# Mutating a minibinder against a Geobacteraceae DNA-binding protein

Target sequence: MKPETVEWVDKADADLDTAKREVAIVESPNYDAVCFHSQQCAEKYLKAVMVEDGLRVPRIHDLEALLNLLTSQHPELQKVIHLARILSAMAVEVRYPGMTADEDDAEESVRAAVAIREVVRVVFGC

Starting binder sequence: SVEERIKEVFEKVRKGEATEEEYQFLRKQLRKIIIYFKHKGDYELMDYFIKLLYEAVRLYHAR

Predicted complex (target, then binder):
Amino acid sequence: MKPETVEWVDKADADLDTAKREVAIVESPNYDAVCFHSQQCAEKYLKAVMVEDGLRVPRIHDLEALLNLLTSQHPELQKVIHLARILSAMAVEVRYPGMTADEDDAEESVRAAVAIREVVRVVFGC
Amino acid sequence: SVEERIKEVFEKVRKGEATEEEYQFLRKQLRKIIIYFKHKGDYELMDYFIKLLYEAVRLYHAR
């Protein structure tokens, strides 16, 4: 992997580590933060693929839009589109006041982010 | 029934008449339905309810 690709992957893994720590908190976990950081992990992994391919990284946060830019070169990424959609849905209200996500939303978001990461790691030959 | 209540509350959201409690009920139920169909592998229905969630979010916060 290129040095810049590794930087994106390291940032993505840091987001997932944050989400995993927060979802495991016993007292007053912030499930919206879990969903947010899970979505950020997936976003940064997809951007890491773009960097490795020599593409310009767009200022896009929409996971499906990012996947649509990648699936012709990486057809194996087609199978994670439904994971990206659910991950985006669980994060849709994190910018609004109040707590919107519950534990099930957060756990599903972490699982989706992990699954997307595993598929992207196959793309990298890991 | 829960299904009848979901439909009733969604219509209130469309009219700008839903309370915060009614909206929170609708949002939580839609997310549960989305997760249910994801686990069933019924991605067409999962996507349908994702679209309903986005519509409810947009309408409620625009009021």
């Amino acid at each position: 992997m290129k040095p810049e690709t590794v930087e994106w992957v390291d940032k993505a893994d840091a987001d997932l580590d944050t989400a995993k720590r927060e979802v495991a908190i016993v007292e007053s976990p912030n499930y919206d933060a879990v969903c947010f950081h899970s979505q950020q992990c997936a976003e940064k992994y997809l951007k890491a693929v773009m960097v490795e391919d020599g593409l310009r990284v767009p200022r896009i946060h929409d996971l499906e839009a990012l996947l649509n830019l990648l699936t012709s070169q990486h057809p194996e990424l087609q199978k994670v589109i439904h994971l990206a959609r659910i991950l985006s849905a669980m994060a849709v209200e994190v910018r609004y006041p109040g707590m919107t996500a519950d534990e099930d939303d957060a756990e599903e978001s972490v699982r989706a982010a992990v699954a997307i990461r595993e598929v992207v790691r196959v793309v990298f030959g890991c | 029934s829960v299904e009848e209540r979901i439909k009733e509350v969604f219509e209130k959201v469309r009219k700008g008449e839903a309370t915060e409690e009614e909206y929170q009920f609708l949002r939580k139920q839609l997310r549960k339905i989305i997760i249910y169909f994801k686990h069933k592998g019924d991605y067409e229905l999962m996507d349908y309810f994702i679209k309903l969630l986005y519509e409810a979010v947009r309408l409620y916060h625009a009021r």

The target is a DNA-binding protein from Geobacteraceae. Its site includes helical residues from His82 to Glu93, a loop bearing Tyr96, Met99 and Thr100, and an acidic helical patch of Asp104, Asp105 and Glu108. The 63-residue binder faces it with its second and third helices.

All structures and binding effects here are computed, not measured in a laboratory. Each variant is made from, and compared with, the incumbent: the best design so far.

## 1. Y43H

Problem: Does Y43H make the binder bind the target better?

Solution: No, predicted binding is far worse. Binder Tyr43, on helix 3, rests against target His82 and hydrogen-bonds to it. With histidine, no reliable complex emerges, perhaps because the smaller ring covers His82 poorly.

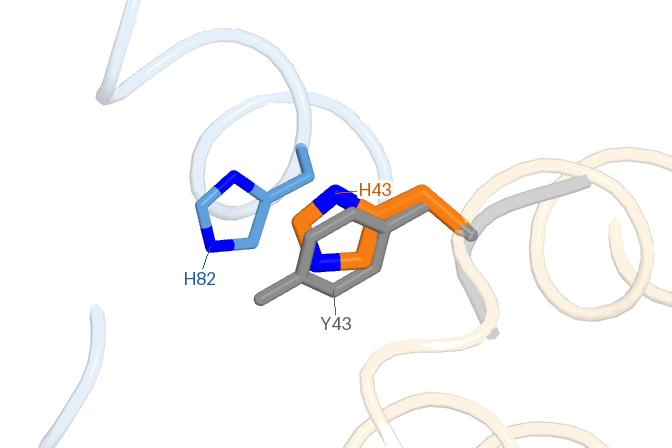
Y43H beside target His82, with the old side chain gray, the new one orange and target residues blue. These views use one predicted model apiece and draw its polar contacts as dashes; the discussion ignores those that don't recur across predictions.

## 2. D47N

Problem: Is the D47N variant a stronger binder?

Solution: No, it is predicted to be much weaker. Binder Asp47, on helix 3, forms a salt bridge with target Arg85. Asparagine is similar in shape but neutral, and the binder's placement becomes uncertain, suggesting that the charge matters.

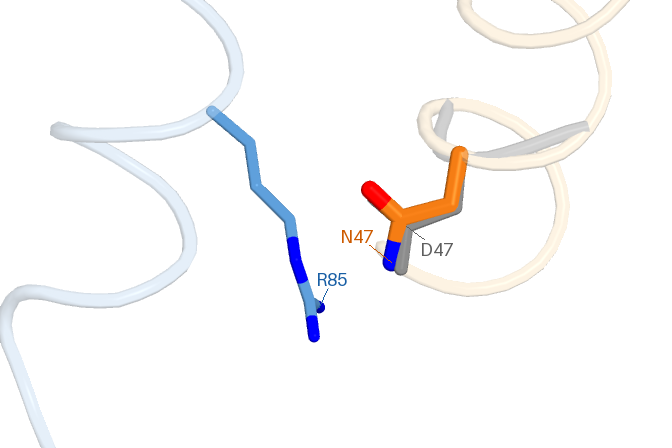
D47N beside target Arg85.

## 3. V57E

Problem: True or false: relative to the incumbent, V57E would favor binding.

Solution: False; it is expected to disfavor binding strongly. Binder Val57, on helix 3, touches target Val92 and Glu93. Glutamate yields no dependable binding mode, plausibly because it brings negative charge against a hydrophobic residue and another acid.

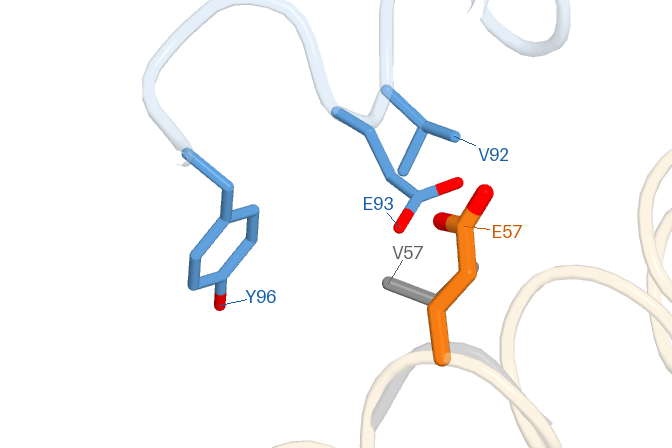
V57E with target Val92, Glu93 and Tyr96.

## 4. Y43M

Problem: Does Y43M improve binding?

Solution: No, computed binding falls sharply. Methionine lacks the ring and hydroxyl that binder Tyr43 offers target His82, and the variant has no convincing fit. Together with Y43H, this suggests that a large aromatic side chain suits the position.

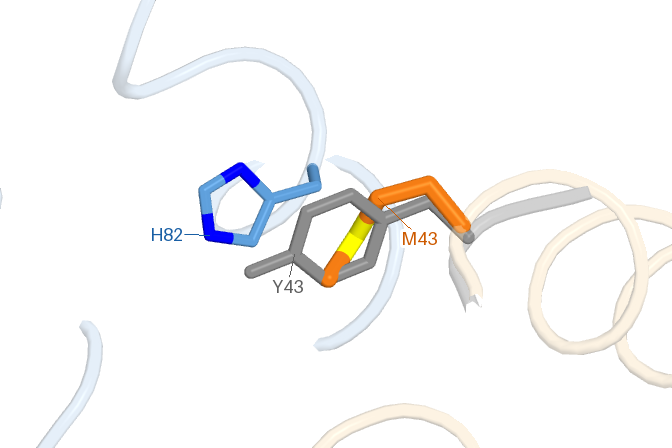
Y43M beside target His82.

## 5. K38F

Problem: Is the K38F variant a stronger binder?

Solution: Yes, it is predicted to be stronger and becomes the incumbent. Binder Lys38, on helix 2, touches target Ile86 and pairs with Glu108. Phenylalanine instead nestles against target Leu83 and Ile86. This hydrophobic packing apparently outweighs losing both the salt bridge and binder Tyr43's hydrogen bond to His82.

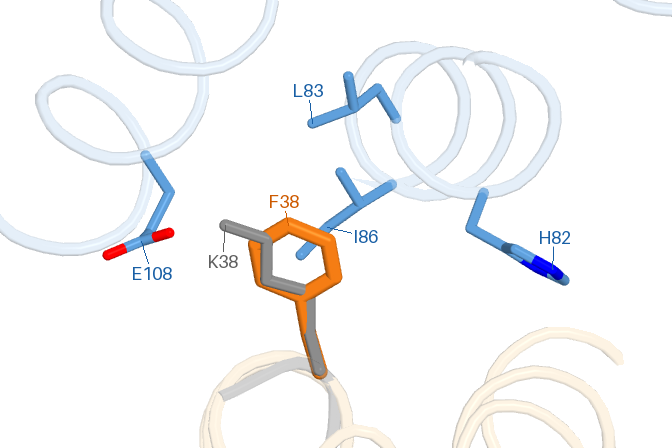
K38F with target His82, Leu83, Ile86 and Glu108.

## 6. H61K

Problem: True or false: H61K would favor binding.

Solution: False; modelled binding weakens. Binder His61, near the end of helix 3, hydrogen-bonds to target Glu93 and leans on Tyr96. Lysine keeps only the Tyr96 contact. Binder Tyr54 also loses its packing against target Ala89, and the binder's Arg27 and Arg31 change partners, so the cause is unclear.

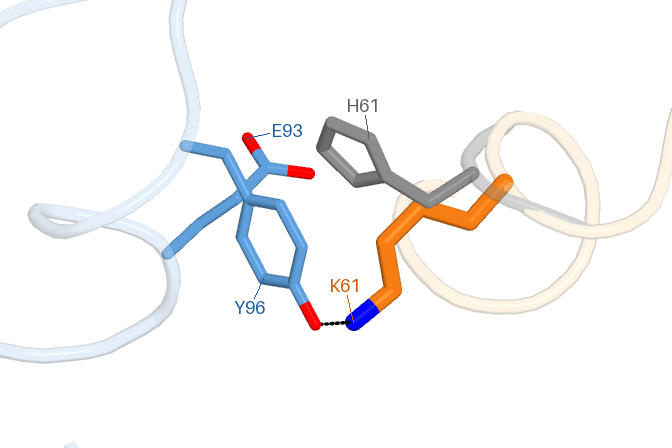
H61K with target Glu93 and Tyr96.

## 7. H61N

Problem: Does H61N make the binder bind better?

Solution: No, predicted binding is far worse. Asparagine also retains target Tyr96 without the hydrogen bond to Glu93, while binder Arg27 replaces Tyr23 in packing against that glutamate. These modest changes do not explain so large a drop.

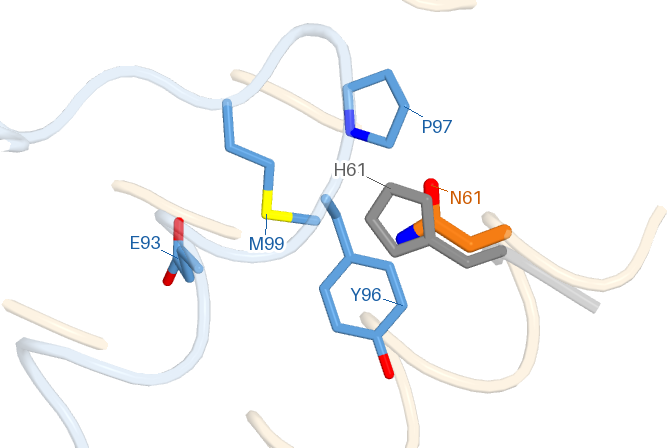
H61N with target Glu93, Tyr96, Pro97 and Met99.

## 8. D47I

Problem: Is the D47I variant a stronger binder?

Solution: No, it is computed to be much weaker. Isoleucine cannot reproduce binder Asp47's salt bridge to target Arg85, and no trustworthy complex results. Polar and hydrophobic neutral replacements both fare badly, strengthening the case for an acid.

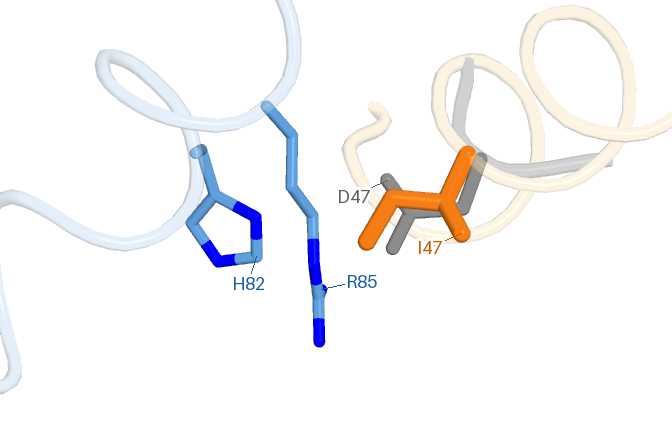
D47I with target His82 and Arg85.

## 9. L53R

Problem: True or false: L53R would favor binding.

Solution: False; it is predicted to weaken binding greatly. Binder Leu53, on helix 3, sits against target Ala89. Arginine leaves the docking uncertain, probably because a long, charged side chain suits this nonpolar spot poorly.

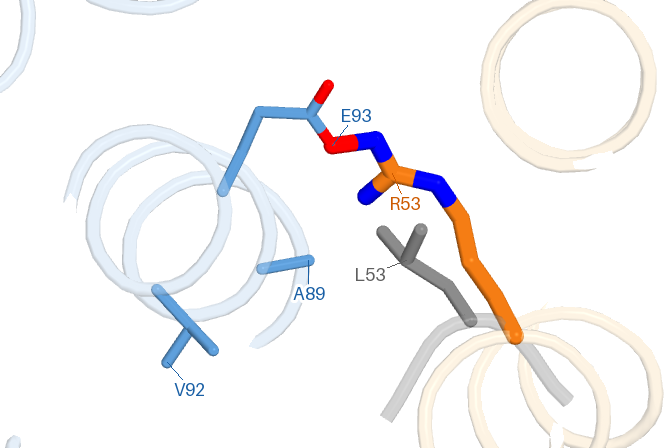
L53R with target Ala89, Val92 and Glu93.

## 10. H61M

Problem: Does H61M improve binding?

Solution: No, modelled binding drops steeply. Methionine keeps histidine's contact with target Tyr96 and adds Met99, but loses the Glu93 hydrogen bond. Binder Arg27 even gains a salt bridge to target Asp105, so added contacts need not mean a better design.

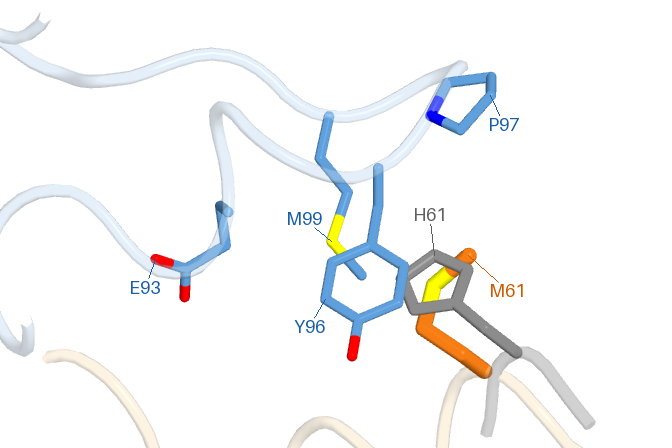
H61M with target Glu93, Tyr96, Pro97 and Met99.

## 11. Y54A

Problem: Is the Y54A variant a stronger binder?

Solution: No, it is expected to be far weaker. Binder Tyr54, on helix 3, covers target Ala89 and Val92 and hydrogen-bonds to the Ala89 backbone. Alanine makes no lasting contact, and helix 2 contacts rearrange. A methyl group seems too short to span the gap.

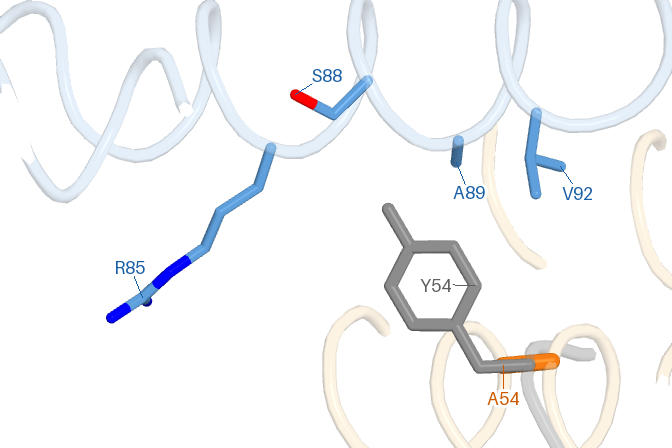
Y54A with target Arg85, Ser88, Ala89 and Val92.

## 12. F38Y

Problem: True or false: F38Y would favor binding.

Solution: False; predicted binding declines. Tyrosine preserves binder Phe38's contacts with target Leu83 and Ile86 and adds His82. Binder Arg31 moves its hydrogen bond from the backbone of target Thr100 to that of Met90. The added hydroxyl may be costly to bury beside hydrophobic residues.

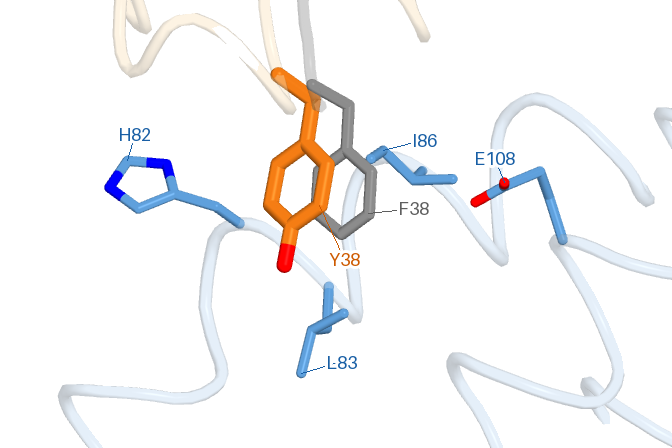
F38Y with target His82, Leu83, Ile86 and Glu108.

## 13. I50E

Problem: Does I50E make the binder bind better?

Solution: No, computed binding is much worse. Binder Ile50, on helix 3, lies against target Arg85 and Ala89. Glutamate could in principle pair with the arginine, yet no reliable arrangement appears. The position probably needs nonpolar bulk.

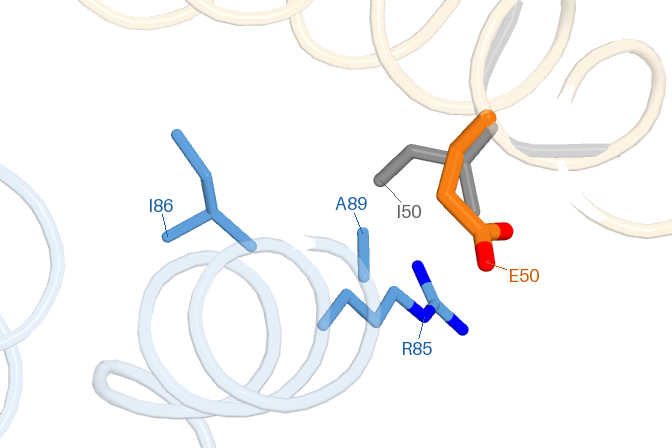
I50E with target Arg85, Ile86 and Ala89.

## 14. I35V

Problem: Is the I35V variant a stronger binder?

Solution: No, it is predicted to be weaker. Binder Ile35, on helix 2, touches target Met90 and Glu108. Valine, one carbon smaller, reaches only Glu108. Losing Met90 is a likely cause, although binder Arg31 also switches partners along the target's backbone.

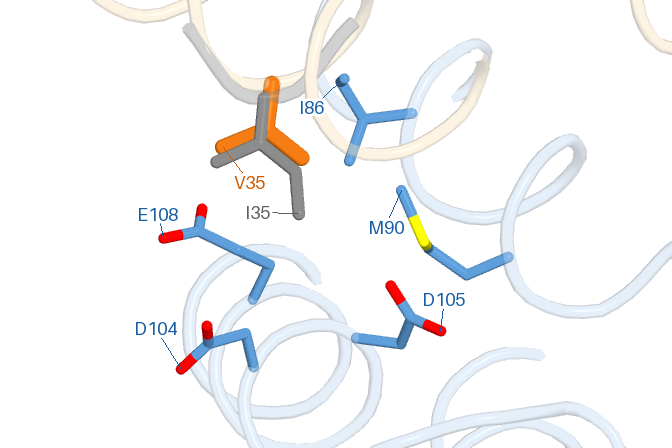
I35V with target Ile86, Met90, Asp104, Asp105 and Glu108.

## 15. H61I

Problem: True or false: H61I would favor binding.

Solution: False; predicted binding is about the same, and His61 stays. Isoleucine touches target Tyr96 and Met99 without histidine's bond to Glu93, so that bond appears dispensable. The binder's Arg27 and Arg31 release target Thr100, and Arg27 pairs with target Asp102. Methionine touches the same residues as isoleucine yet fares far worse, which the local contacts do not explain.

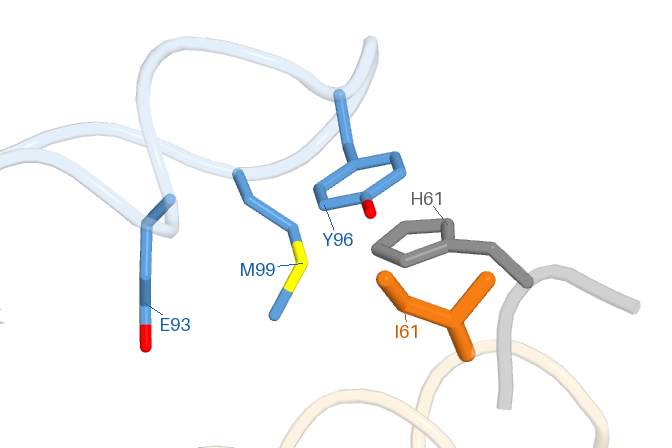
H61I with target Glu93, Tyr96 and Met99.

## 16. M46R

Problem: Does M46R improve binding?

Solution: No, modelled binding is far worse. Binder Met46, on helix 3, rests on target His82. With arginine the binder cannot be placed with confidence, possibly because the positive charge is unwelcome near target Arg85.

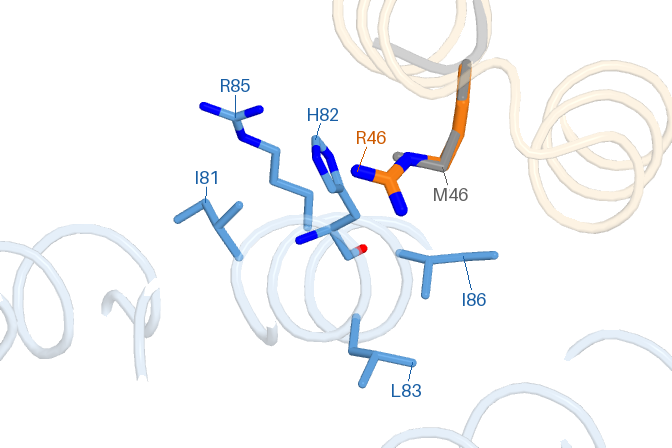
M46R with target Ile81, His82, Leu83, Arg85 and Ile86.

## 17. R27S

Problem: Is the R27S variant a stronger binder?

Solution: Yes, it is predicted to be stronger, and R27S joins K38F in the incumbent. Binder Arg27, on helix 2, forms a salt bridge with target Glu93 and hydrogen-bonds to the Thr100 backbone. Serine simply hydrogen-bonds to Glu93, while binder Leu53 gains contact with target Val92. The smaller residue may let the helices settle more comfortably.

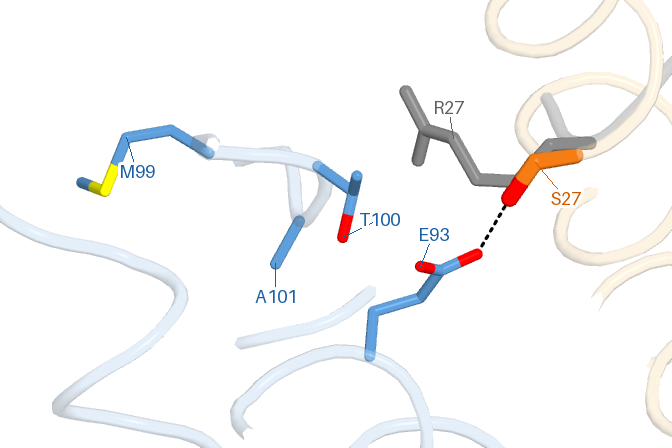
R27S with target Glu93, Met99, Thr100 and Ala101.

## 18. R31K

Problem: True or false: R31K would favor binding.

Solution: False; computed binding barely changes, and Arg31 stays. This helix 2 arginine touches target Met90, pairs with Asp105 and hydrogen-bonds to the Thr100 backbone. Lysine keeps the first two and trades Thr100 for a salt bridge to target Glu93, against which binder Tyr23 stops packing. Either positive side chain seems to serve.

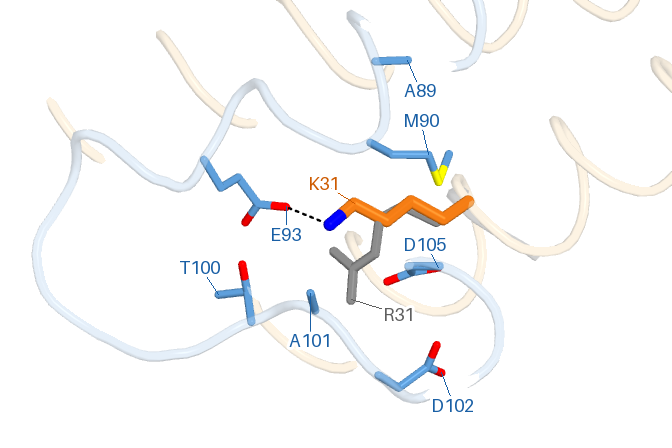
R31K with target Met90, Glu93, Thr100 and Asp105.

## 19. H39R

Problem: Does H39R make the binder bind better?

Solution: No, predicted binding stays about level, and His39 is kept. This helix 2 histidine touches and hydrogen-bonds to target Glu108. Arginine makes a salt bridge there but approaches target Arg111, so attraction and repulsion may cancel.

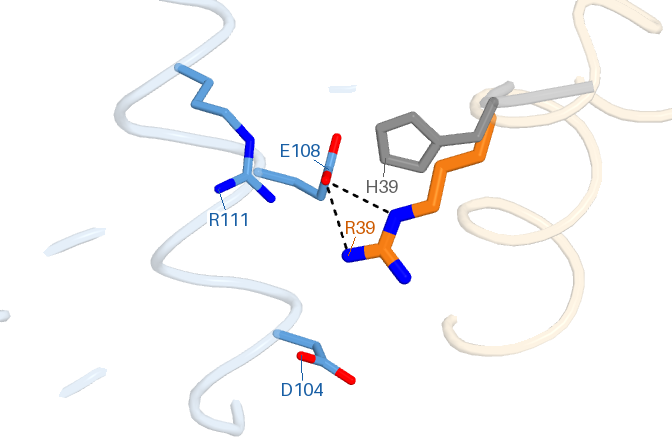
H39R with target Asp104, Glu108 and Arg111.

## What the target wants

The best design carries K38F/R27S and is predicted to bind far better than the starting binder.

Final sequence: SVEERIKEVFEKVRKGEATEEEYQFLSKQLRKIIIYFFHKGDYELMDYFIKLLYEAVRLYHAR

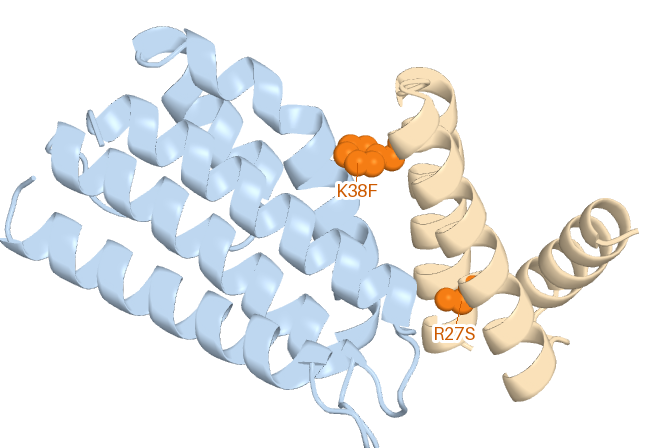
The final complex, with the target pale blue, the binder pale orange and the K38F/R27S side chains as orange spheres.

The predictions favor a hydrophobic center. On binder helix 2, Ile34, Ile35 and Phe38 cover target Leu83, Ile86 and Met90. On helix 3, Ile50, Leu53, Tyr54 and Val57 cover target Ala89 and Val92, while aromatic Tyr43 and nonpolar Met46 meet target His82.

Around that center, they favor an acid at binder position 47 for target Arg85, a positive residue at 31 for target Asp105, and histidine or arginine at 39 for target Glu108. Binder Tyr23 and Ser27 hydrogen-bond to target Glu93, with the small serine preferred over arginine. Beside target Tyr96, position 61 accepts histidine or isoleucine.

The predictions disfavor arginine at binder positions 46 and 53, glutamate at 50 and 57, neutralizing Asp47, and shrinking Ile35, Tyr43 or Tyr54. They also argue against adding a hydroxyl to Phe38, and against lysine, asparagine or methionine at 61.